# An antibody Fv against a DUF2158 domain-containing protein

An arginine sits on a strand of the target, a DUF2158 domain-containing protein, offering a binder both a positive charge and a stretch of backbone. The site around it includes a tryptophan and a short acidic turn.

Target sequence: MTQASPKAQSAQIVGKVEYREGDGANLVIRPGAVKVQTGLNDVTLSWEDEGTRGSTAIPLNDFKRFVAEGKIKLAA

Starting Fv: VH: QVQLVQSGAEVKKPGSSVKVSCKASGGTFRTRELNWVRQAPGQGLEWMGGIFPFDDDTNYAQKFQGRVTITADKSTSTAYMELSSLRSEDTAVYYCARIANRRYSPNGEGGVWGQGTTVTVSS VL: QSVLTQPPSASGTPGQRVTISCSGSSSNIGAGSVNWYQQLPGTAPKLLIYDNNKRPSGVPDRFSGSKSGTSASLAISGLQSEDEADYYCAAWDRSIKEIVFGGGIKLTVL

A model of the two together, with the target as the first chain:
Amino acid sequence: MTQASPKAQSAQIVGKVEYREGDGANLVIRPGAVKVQTGLNDVTLSWEDEGTRGSTAIPLNDFKRFVAEGKIKLAA
Amino acid sequence: QVQLVQSGAEVKKPGSSVKVSCKASGGTFRTRELNWVRQAPGQGLEWMGGIFPFDDDTNYAQKFQGRVTITADKSTSTAYMELSSLRSEDTAVYYCARIANRRYSPNGEGGVWGQGTTVTVSS
Amino acid sequence: QSVLTQPPSASGTPGQRVTISCSGSSSNIGAGSVNWYQQLPGTAPKLLIYDNNKRPSGVPDRFSGSKSGTSASLAISGLQSEDEADYYCAAWDRSIKEIVFGGGIKLTVL
């Protein structure tokens, strides 16, 4: 089983990106810089801002949709 | 909505250690930073450190480096703060908290504090 | 001795507007966001303002925050007796890599 490099890629959240975690209401990742790490079927988005860290995983297809919709902008 | 519930009050002797627990319920645990803040009687708030349970990475205030250990048990959604070599000056209320940040949703993910745990250090 | 400086006390009368100050540096307030906390006697702190001027749900709009340079202010309009509390500013300090608090200011409503 070989997988792509785990290297994180830089991106920007510029639109409304919602995700669900647990049984609660949908949560929103606020706009700003994120690191993107693509797994087999999901994408981990992580951030550190003013000493506070956070992360979430979203389905790969949702990530692709957010990029296609311009809500997430990938860096070169 | 996230709630943070802490363990009960403790009375300790100088030179011993204390371990305070903080259980998160009603929301995410693994993916959000949890911080510990203390307040000595009649004094202000003092940040001790924090943990990111996703990867167990910790940050400690320089004042407490070497005496504080913050851990997380993801299976029980519980964080712990252990302070060693206790002195009378460590008498305080100890809070766990989700410190508010512009990147968190306002719908209950940030700005939540536990009820506090009183630790009294006396001979 | 706190990294952020607040006066130790302030007072006002009901209906008055009061402004509570917080002084920092280029490594904290000057570089980023300021939060404000209200602490009623015998209770845990409560988030009042985050990201300089944003109110969480449930905080009345008579509370407002602002920031200029390395200083921040919390304004309370229409002062009420239940506003009698301690108020703390907080920020991230990128130089020492710590969350820093002001020393707190006791607001008395006369």
């Amino acid at each position: 089983m070989t997988q792509a490099s785990p290297k994180a890629q830089s991106a920007q959240i510029v639109g409304k990106v919602e995700y669900r975690e647990g049984d609660g209401a949908n949560l929103v990742i606020r706009p700003g810089a994120v690191k993107v790490q693509t797994g087999l079927n999901d994408v981990t988005l992580s951030w550190e801002d003013e000493g506070t860290r956070g992360s979430t995983a979203i389905p790969l297809n949702d990530f692709k949709r957010f990029v296609a919709e311009g809500k997430i902008k990938l860096a070169a | 909505q996230v709630q943070l519930v802490q363990s009960g009050a403790e009375v300790k002797k100088p030179g011993s250690s204390v371990k305070v627990s903080c259980k998160a319920s009603g929301g995410t645990f693994r993916t959000r930073e949890l911080n510990w803040v203390r307040q000595a009687p009649g004094q202000g708030l003092e940040w001790m450190g924090g943990i990111f349970p996703f990867d167990d990475d910790t940050n400690y205030a320089q004042k407490f480096q070497g005496r504080v250990t913050i851990t997380a048990d993801k299976s029980t959604s519980t964080a712990y703060m252990e302070l060693s070599s206790l002195r009378s000056e460590d008498t305080a209320v100890y809070y766990c908290a989700r410190i508010a940040n512009r990147r968190y949703s306002p719908n209950g993910e940030g700005g939540v504090w536990g009820q506090g745990t009183t630790v009294t250090v006396s001979s | 001795q706190s990294v952020l400086t607040q006066p130790p006390s302030a007072s006002g009368t009901p209906g008055q507007r009061v402004t509570i100050s917080c002084s920092g540096s280029s490594s904290n307030i000057g570089a980023g966001s300021v939060n404000w906390y209200q602490q009623l006697p015998g209770t845990a702190p409560k988030l009042l303002i985050y990201d300089n001027n944003k109110r969480p749900s449930g905080v009345p709009d008579r509370f407002s925050g602002s920031k200029s340079g390395t200083s921040a202010s919390l304004a309370i309009s229409g002062l009420q007796s239940e506003d009698e509390a301690d108020y703390y500013c907080a920020a991230w300090d990128r130089s020492i890599k710590e969350i820093v608090f002001g020393g707190g200011i006791k607001l008395t409503v006369l």

Every structure and outcome here reflects a computed view of the interface, not a laboratory measurement. Numbering is sequential along each chain. Binder residues carry the prefix VH or VL, while unprefixed residues, such as that arginine, R53, belong to the target. Each trial is compared with the parent sequence, the best design so far.

## The central strands and the R30 loop

Trial 1 combines VH N101P and VH S105T. The asparagine hydrogen-bonds to the D49 backbone and rests against T52, while the serine grazes V28 and R30. Predicted binding is about the same, so neither edit is kept. Proline only brushes T52 and threonine has no stable partner, but gains elsewhere, including a salt bridge from VH R32 to E21, may compensate.

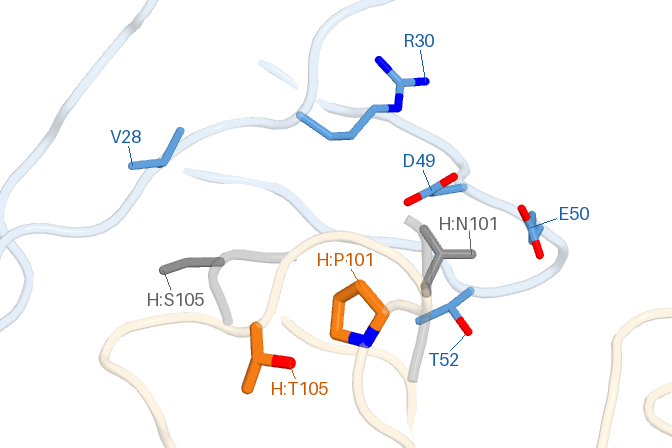
VH N101P and VH S105T near V28, R30, D49 and T52, with old side chains gray, new ones orange and target residues blue. These views use one predicted model apiece and draw its polar contacts as dashes; the text counts only contacts that most of the models share.

Trial 2 makes VH Y104L. The tyrosine lies against W47 and T52 and hydrogen-bonds to the R53 backbone, while its own backbone bonds to R30. The edit leaves predicted binding essentially unchanged and is set aside. Leucine retains only the W47 contact, suggesting that covering this ring is the position's main job.

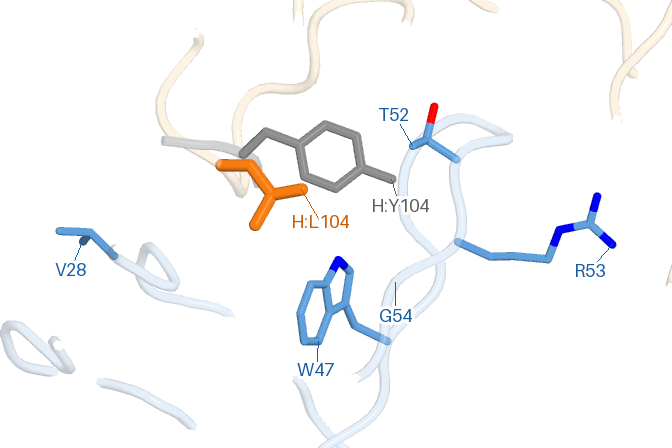
VH Y104L beside W47, T52 and R53.

In trial 3, VH E33D shortens a glutamate that touches T52 and holds R53 through a salt bridge and backbone hydrogen bonds. No real change in binding is predicted, and the parent sequence stays. Aspartate preserves these interactions, so either acid seems able to reach.

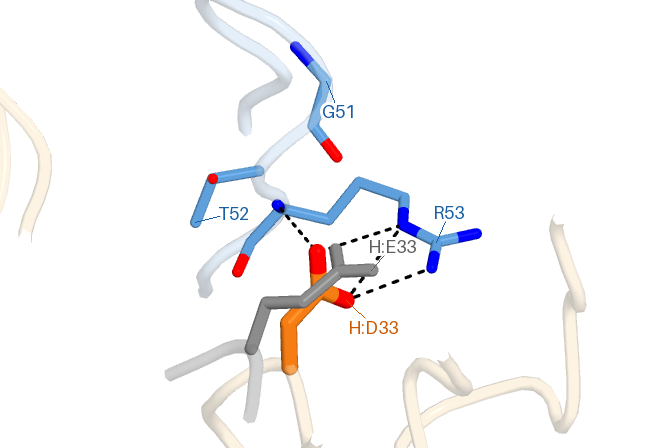
VH E33D with G51, T52 and R53.

Trial 4, VH P106N, replaces a proline that only skims R30. This is predicted to improve binding, and the edit enters the parent sequence. Asparagine hydrogen-bonds to R30, which may explain the gain, although freeing the backbone from proline's ring could also help.

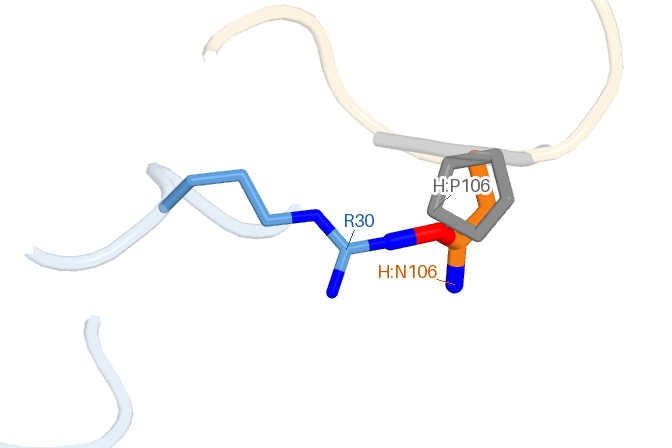
VH P106N next to R30.

## The acidic turn and the R53 strand

Trial 5 pairs VH N101P with VH R102G. The asparagine bonds to D49 and touches T52, and the arginine forms salt bridges with D49 and E50. The pair is predicted to impair binding and is dropped. Neither replacement holds a lasting contact. Since the proline is tolerated in trial 1, lost charge pairing is the likelier cause, though it is not tested alone.

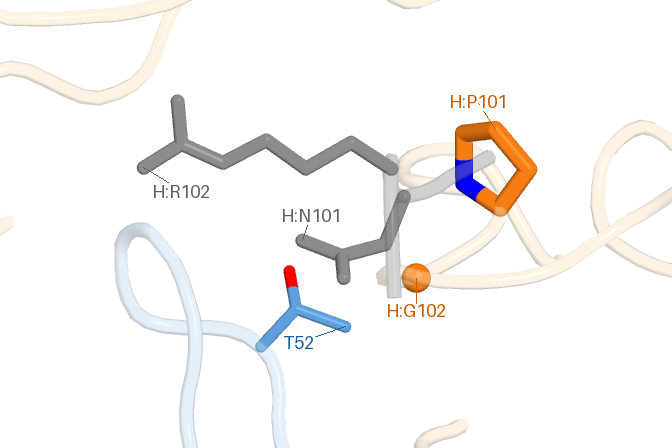
VH N101P and VH R102G near T52, with the old binder overlaid on the new pose.

Trial 6 makes VH F52L and VL G32S. The phenylalanine covers R53 and G54, and the glycine lies just within reach of E50. Predicted binding is impaired, so the parent sequence stands. Leucine touches the same residues and serine settles against E50, so the contacts do not explain the loss.

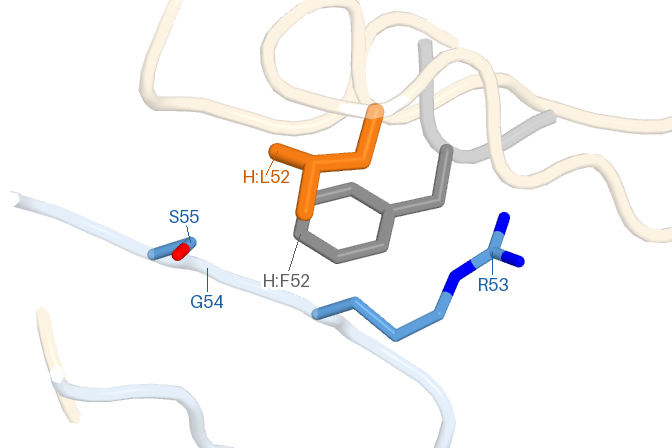
VH F52L beside R53, G54 and S55.

Trial 7 brings together VH T31Q and VH R102S. The threonine hydrogen-bonds to E21 and pairs backbones with S55, while the arginine engages D49 and E50. These edits are predicted to impair binding and are discarded. Glutamine keeps S55 but loses E21, and serine scarcely reaches D49. Either loss could be responsible.

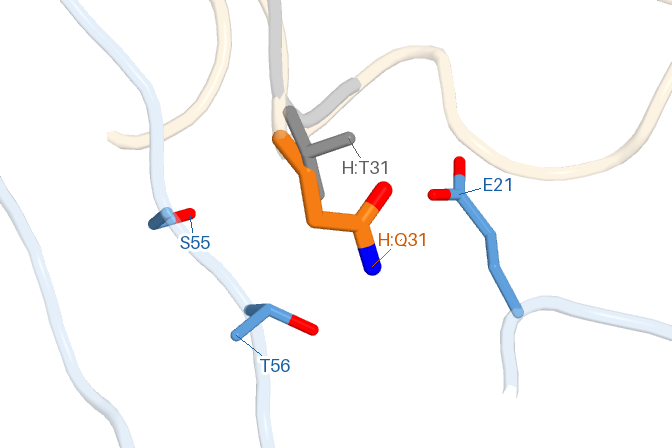
VH T31Q with E21, S55 and T56.

In trial 8, VH G50D accompanies VH Y104L. The glycine hardly meets R53, whereas the tyrosine contacts W47, T52 and the R53 backbone. Together they are predicted to improve binding, and both carry forward. Aspartate forms a salt bridge with R53, and leucine nestles against I29 and W47 while its backbone bonds to R30. Given leucine's neutral result in trial 2, the added charge is a plausible explanation, but the edits may act jointly.

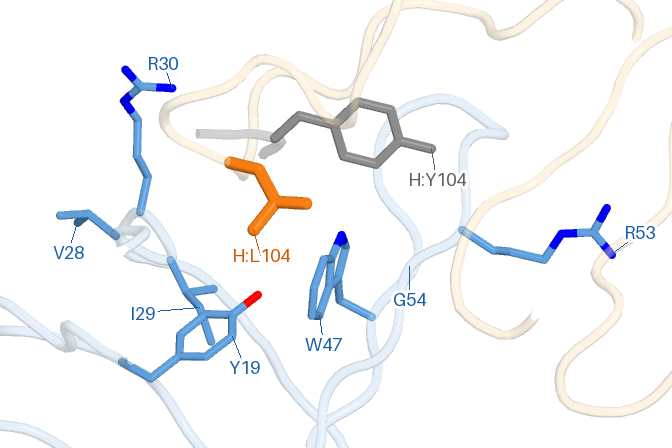
VH Y104L among I29, R30, W47 and R53.

## From E21 across to W47

Trial 9 makes VH R32T and VH R102Y. The first arginine pairs with E21, the second with D49 and E50. The combination is predicted to impair binding severely and is rejected. No reliable bound arrangement emerges, so new contacts cannot be assigned. Removing positive charge opposite both acidic patches is a possible cause.

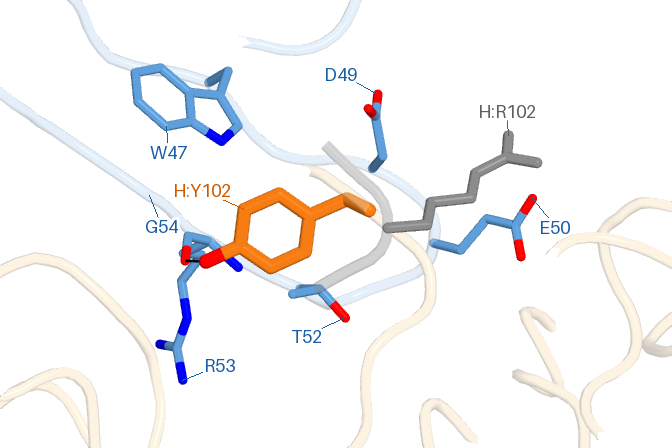
VH R102Y with W47, D49, E50 and T52.

Trial 10, VH E33V, changes the glutamate that leans on T52 and binds both the side chain and backbone of R53. This edit alone is predicted to impair binding greatly, and it is not kept. Valine merely brushes R53 and S55, and VH D57 loses its backbone bond to R53. Unlike aspartate, valine offers neither charge nor side-chain hydrogen bonding, which probably accounts for the difference.

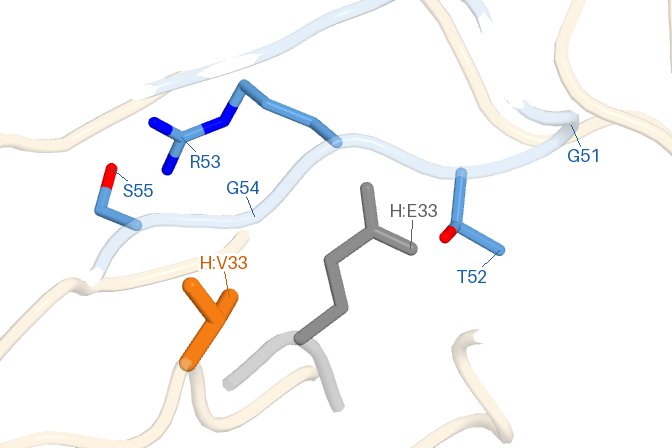
VH E33V near T52, R53 and S55.

Trial 11 combines VH R32H and VH A100R, replacing the partner of E21 and an alanine in faint contact with T52. Predicted binding is sharply impaired, leaving the parent sequence in place. The Fv cannot be positioned with confidence. Histidine, shorter and mostly neutral, may fail to pair with E21, or the new arginine may crowd the interface.

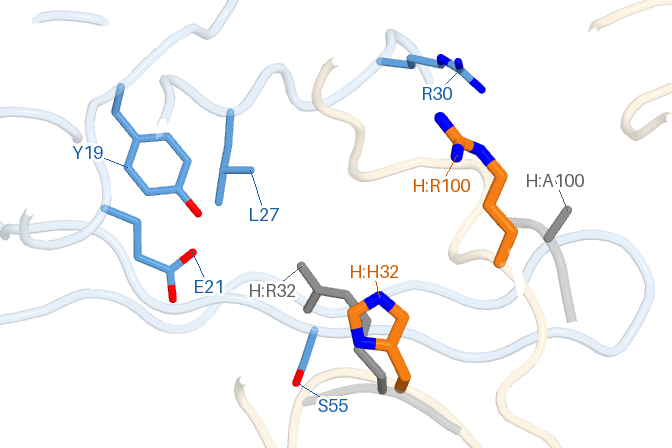
VH R32H and VH A100R with Y19, E21, L27, R30 and S55.

Trial 12 is VH R103L. This arginine hydrogen-bonds to the backbone of R30, G32 and A33 and lies against W47 and D49. The edit is predicted to impair binding heavily and is dropped. Leucine keeps only W47, and VH N101 loses its bonds to W47 and R53. Hydrophobic bulk apparently cannot replace a guanidinium group, which is well suited to binding backbone carbonyls.

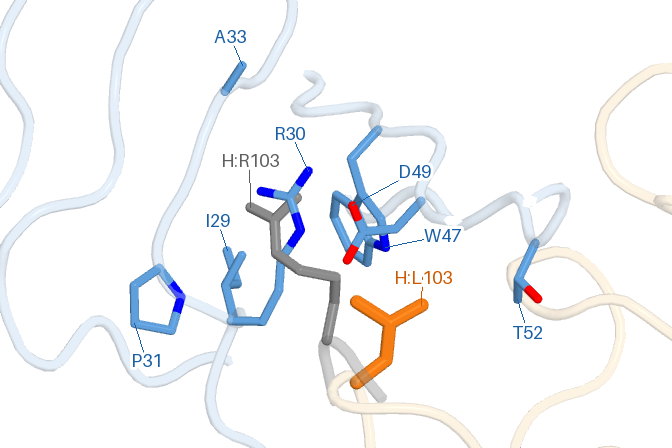
VH R103L among R30, A33, W47 and D49.

## Around T52 and along V28

Trial 13 joins VH E33D to VH N101D. Both old residues touch T52 and bond to the R53 backbone; the glutamate also pairs with the charge of R53, and the asparagine bonds to W47. The edits are predicted to improve binding and become part of the parent sequence. VH D33 keeps the salt bridge and restores a backbone pairing with R53 lost in trial 8. VH D101 retains W47 and T52, and VL R94 gains a salt bridge to E50. A better overall fit may be the reason, but neither edit can be credited separately.

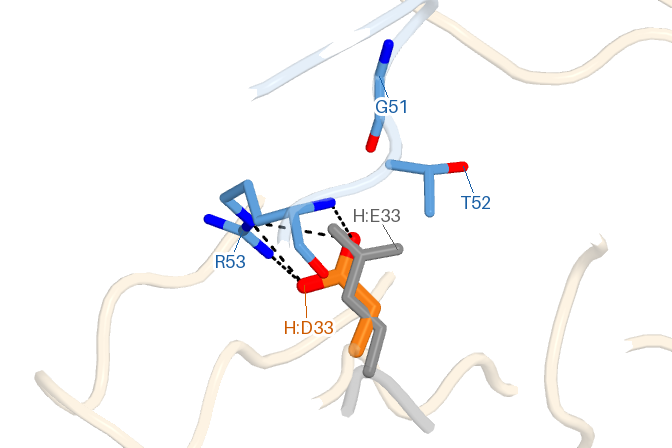
VH E33D beside G51, T52 and R53.

Trial 14 makes VH N59S and VH I99V, at residues that lightly touch R53 and T52, respectively. Binding is predicted to stay much the same, and the edits are not adopted. The smaller side chains remain marginal contacts, which probably explains the indifference.

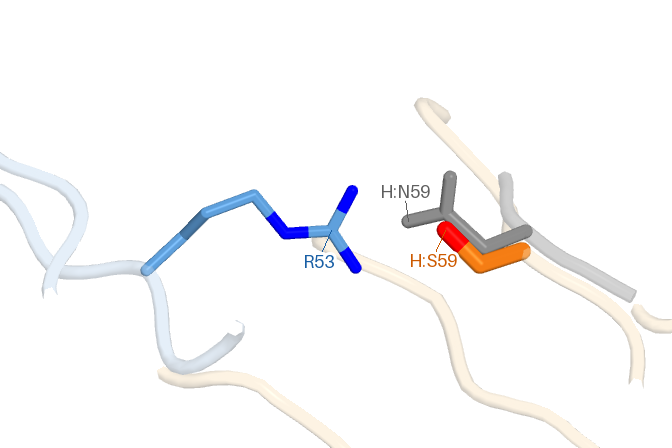
VH N59S next to R53.

Trial 15, VH S105L, alters a serine that now sits against V28, bonding to its backbone through both main chain and side chain. The change is predicted to impair binding, so serine stays. Leucine keeps the packing and backbone pairing but lacks the hydroxyl bond, a likely cost. VH N106 also loses a contact with L27, and VL K54 approaches the similarly charged R30.

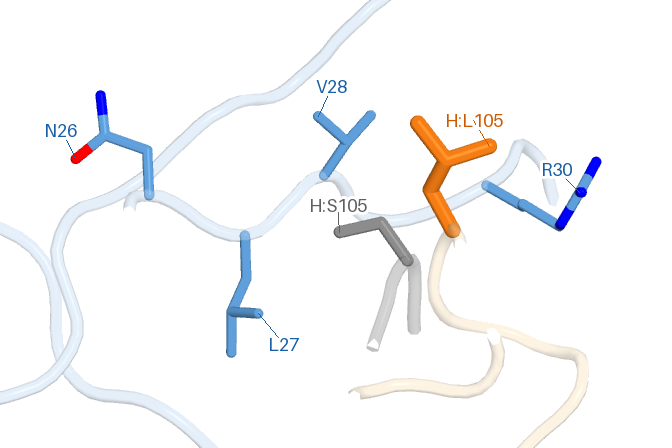
VH S105L with N26, L27, V28 and R30.

## E21 and the target's exposed backbone

Trial 16 combines VH R32E and VH R103M. The first arginine holds E21 and the S55 backbone, and the second binds the backbone of R30, G32 and A33. The edits are predicted to impair binding drastically and are discarded. There is no dependable complex to inspect, but glutamate could repel E21, and methionine cannot supply arginine's side-chain hydrogen bonds.

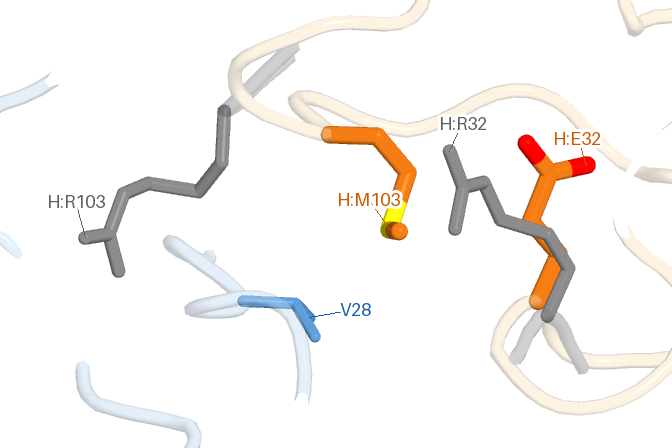
VH R32E and VH R103M with V28, the old binder superimposed on the new pose.

Trial 17 makes VH R32T and VH D33W, at residues that form salt bridges with E21 and R53, respectively. Predicted binding is greatly impaired, and the parent sequence is retained. The Fv shifts, leaving threonine grazing L27 and tryptophan against G54 and S55, while VH T31 loses its backbone pairing with S55. Lost charges and added bulk may both disturb the alignment.

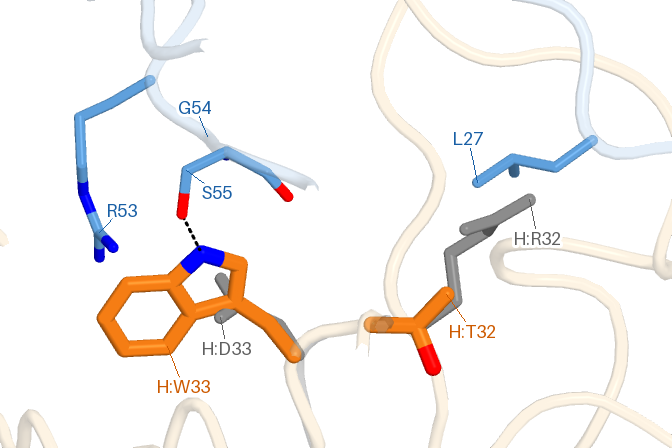
VH R32T and VH D33W near L27, R53, G54 and S55, with the old binder overlaid on the new pose.

## The whole interface

The best design comes from trial 13 and carries VH E33D, VH G50D, VH N101D, VH Y104L and VH P106N. Together these edits are predicted to improve binding greatly over the start, and the interface is modelled with confidence.

Final Fv: VH: QVQLVQSGAEVKKPGSSVKVSCKASGGTFRTRDLNWVRQAPGQGLEWMGDIFPFDDDTNYAQKFQGRVTITADKSTSTAYMELSSLRSEDTAVYYCARIADRRLSNNGEGGVWGQGTTVTVSS VL: QSVLTQPPSASGTPGQRVTISCSGSSSNIGAGSVNWYQQLPGTAPKLLIYDNNKRPSGVPDRFSGSKSGTSASLAISGLQSEDEADYYCAAWDRSIKEIVFGGGIKLTVL

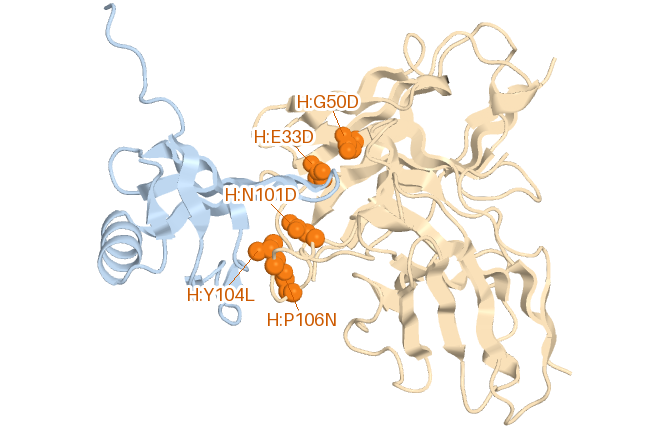
The final complex, with the target pale blue, the binder pale orange and side chains that differ from the start as orange spheres.

The predictions favor acids around R53, supplied by VH D33, VH D50 and VH D57, with the ring of VH F52 alongside. They also favor arginines: VH R103 for the backbone from R30 to A33, VH R102 for D49 and E50, and VH R32 for E21, although evidence for the latter two comes only from paired edits.

Near W47, the preferred combination is hydrophobic VH L104 with hydrogen-bonding VH D101. Small polar residues, VH S105 and VH N106, suit the stretch from L27 to R30, while VL S33, VL W92 and VL R94 support the interface at E50. For predicted binding, the changes to avoid are hydrophobic replacements for VH D33, VH R103 or VH S105, and removal or reversal of the positive charges facing the target's acids.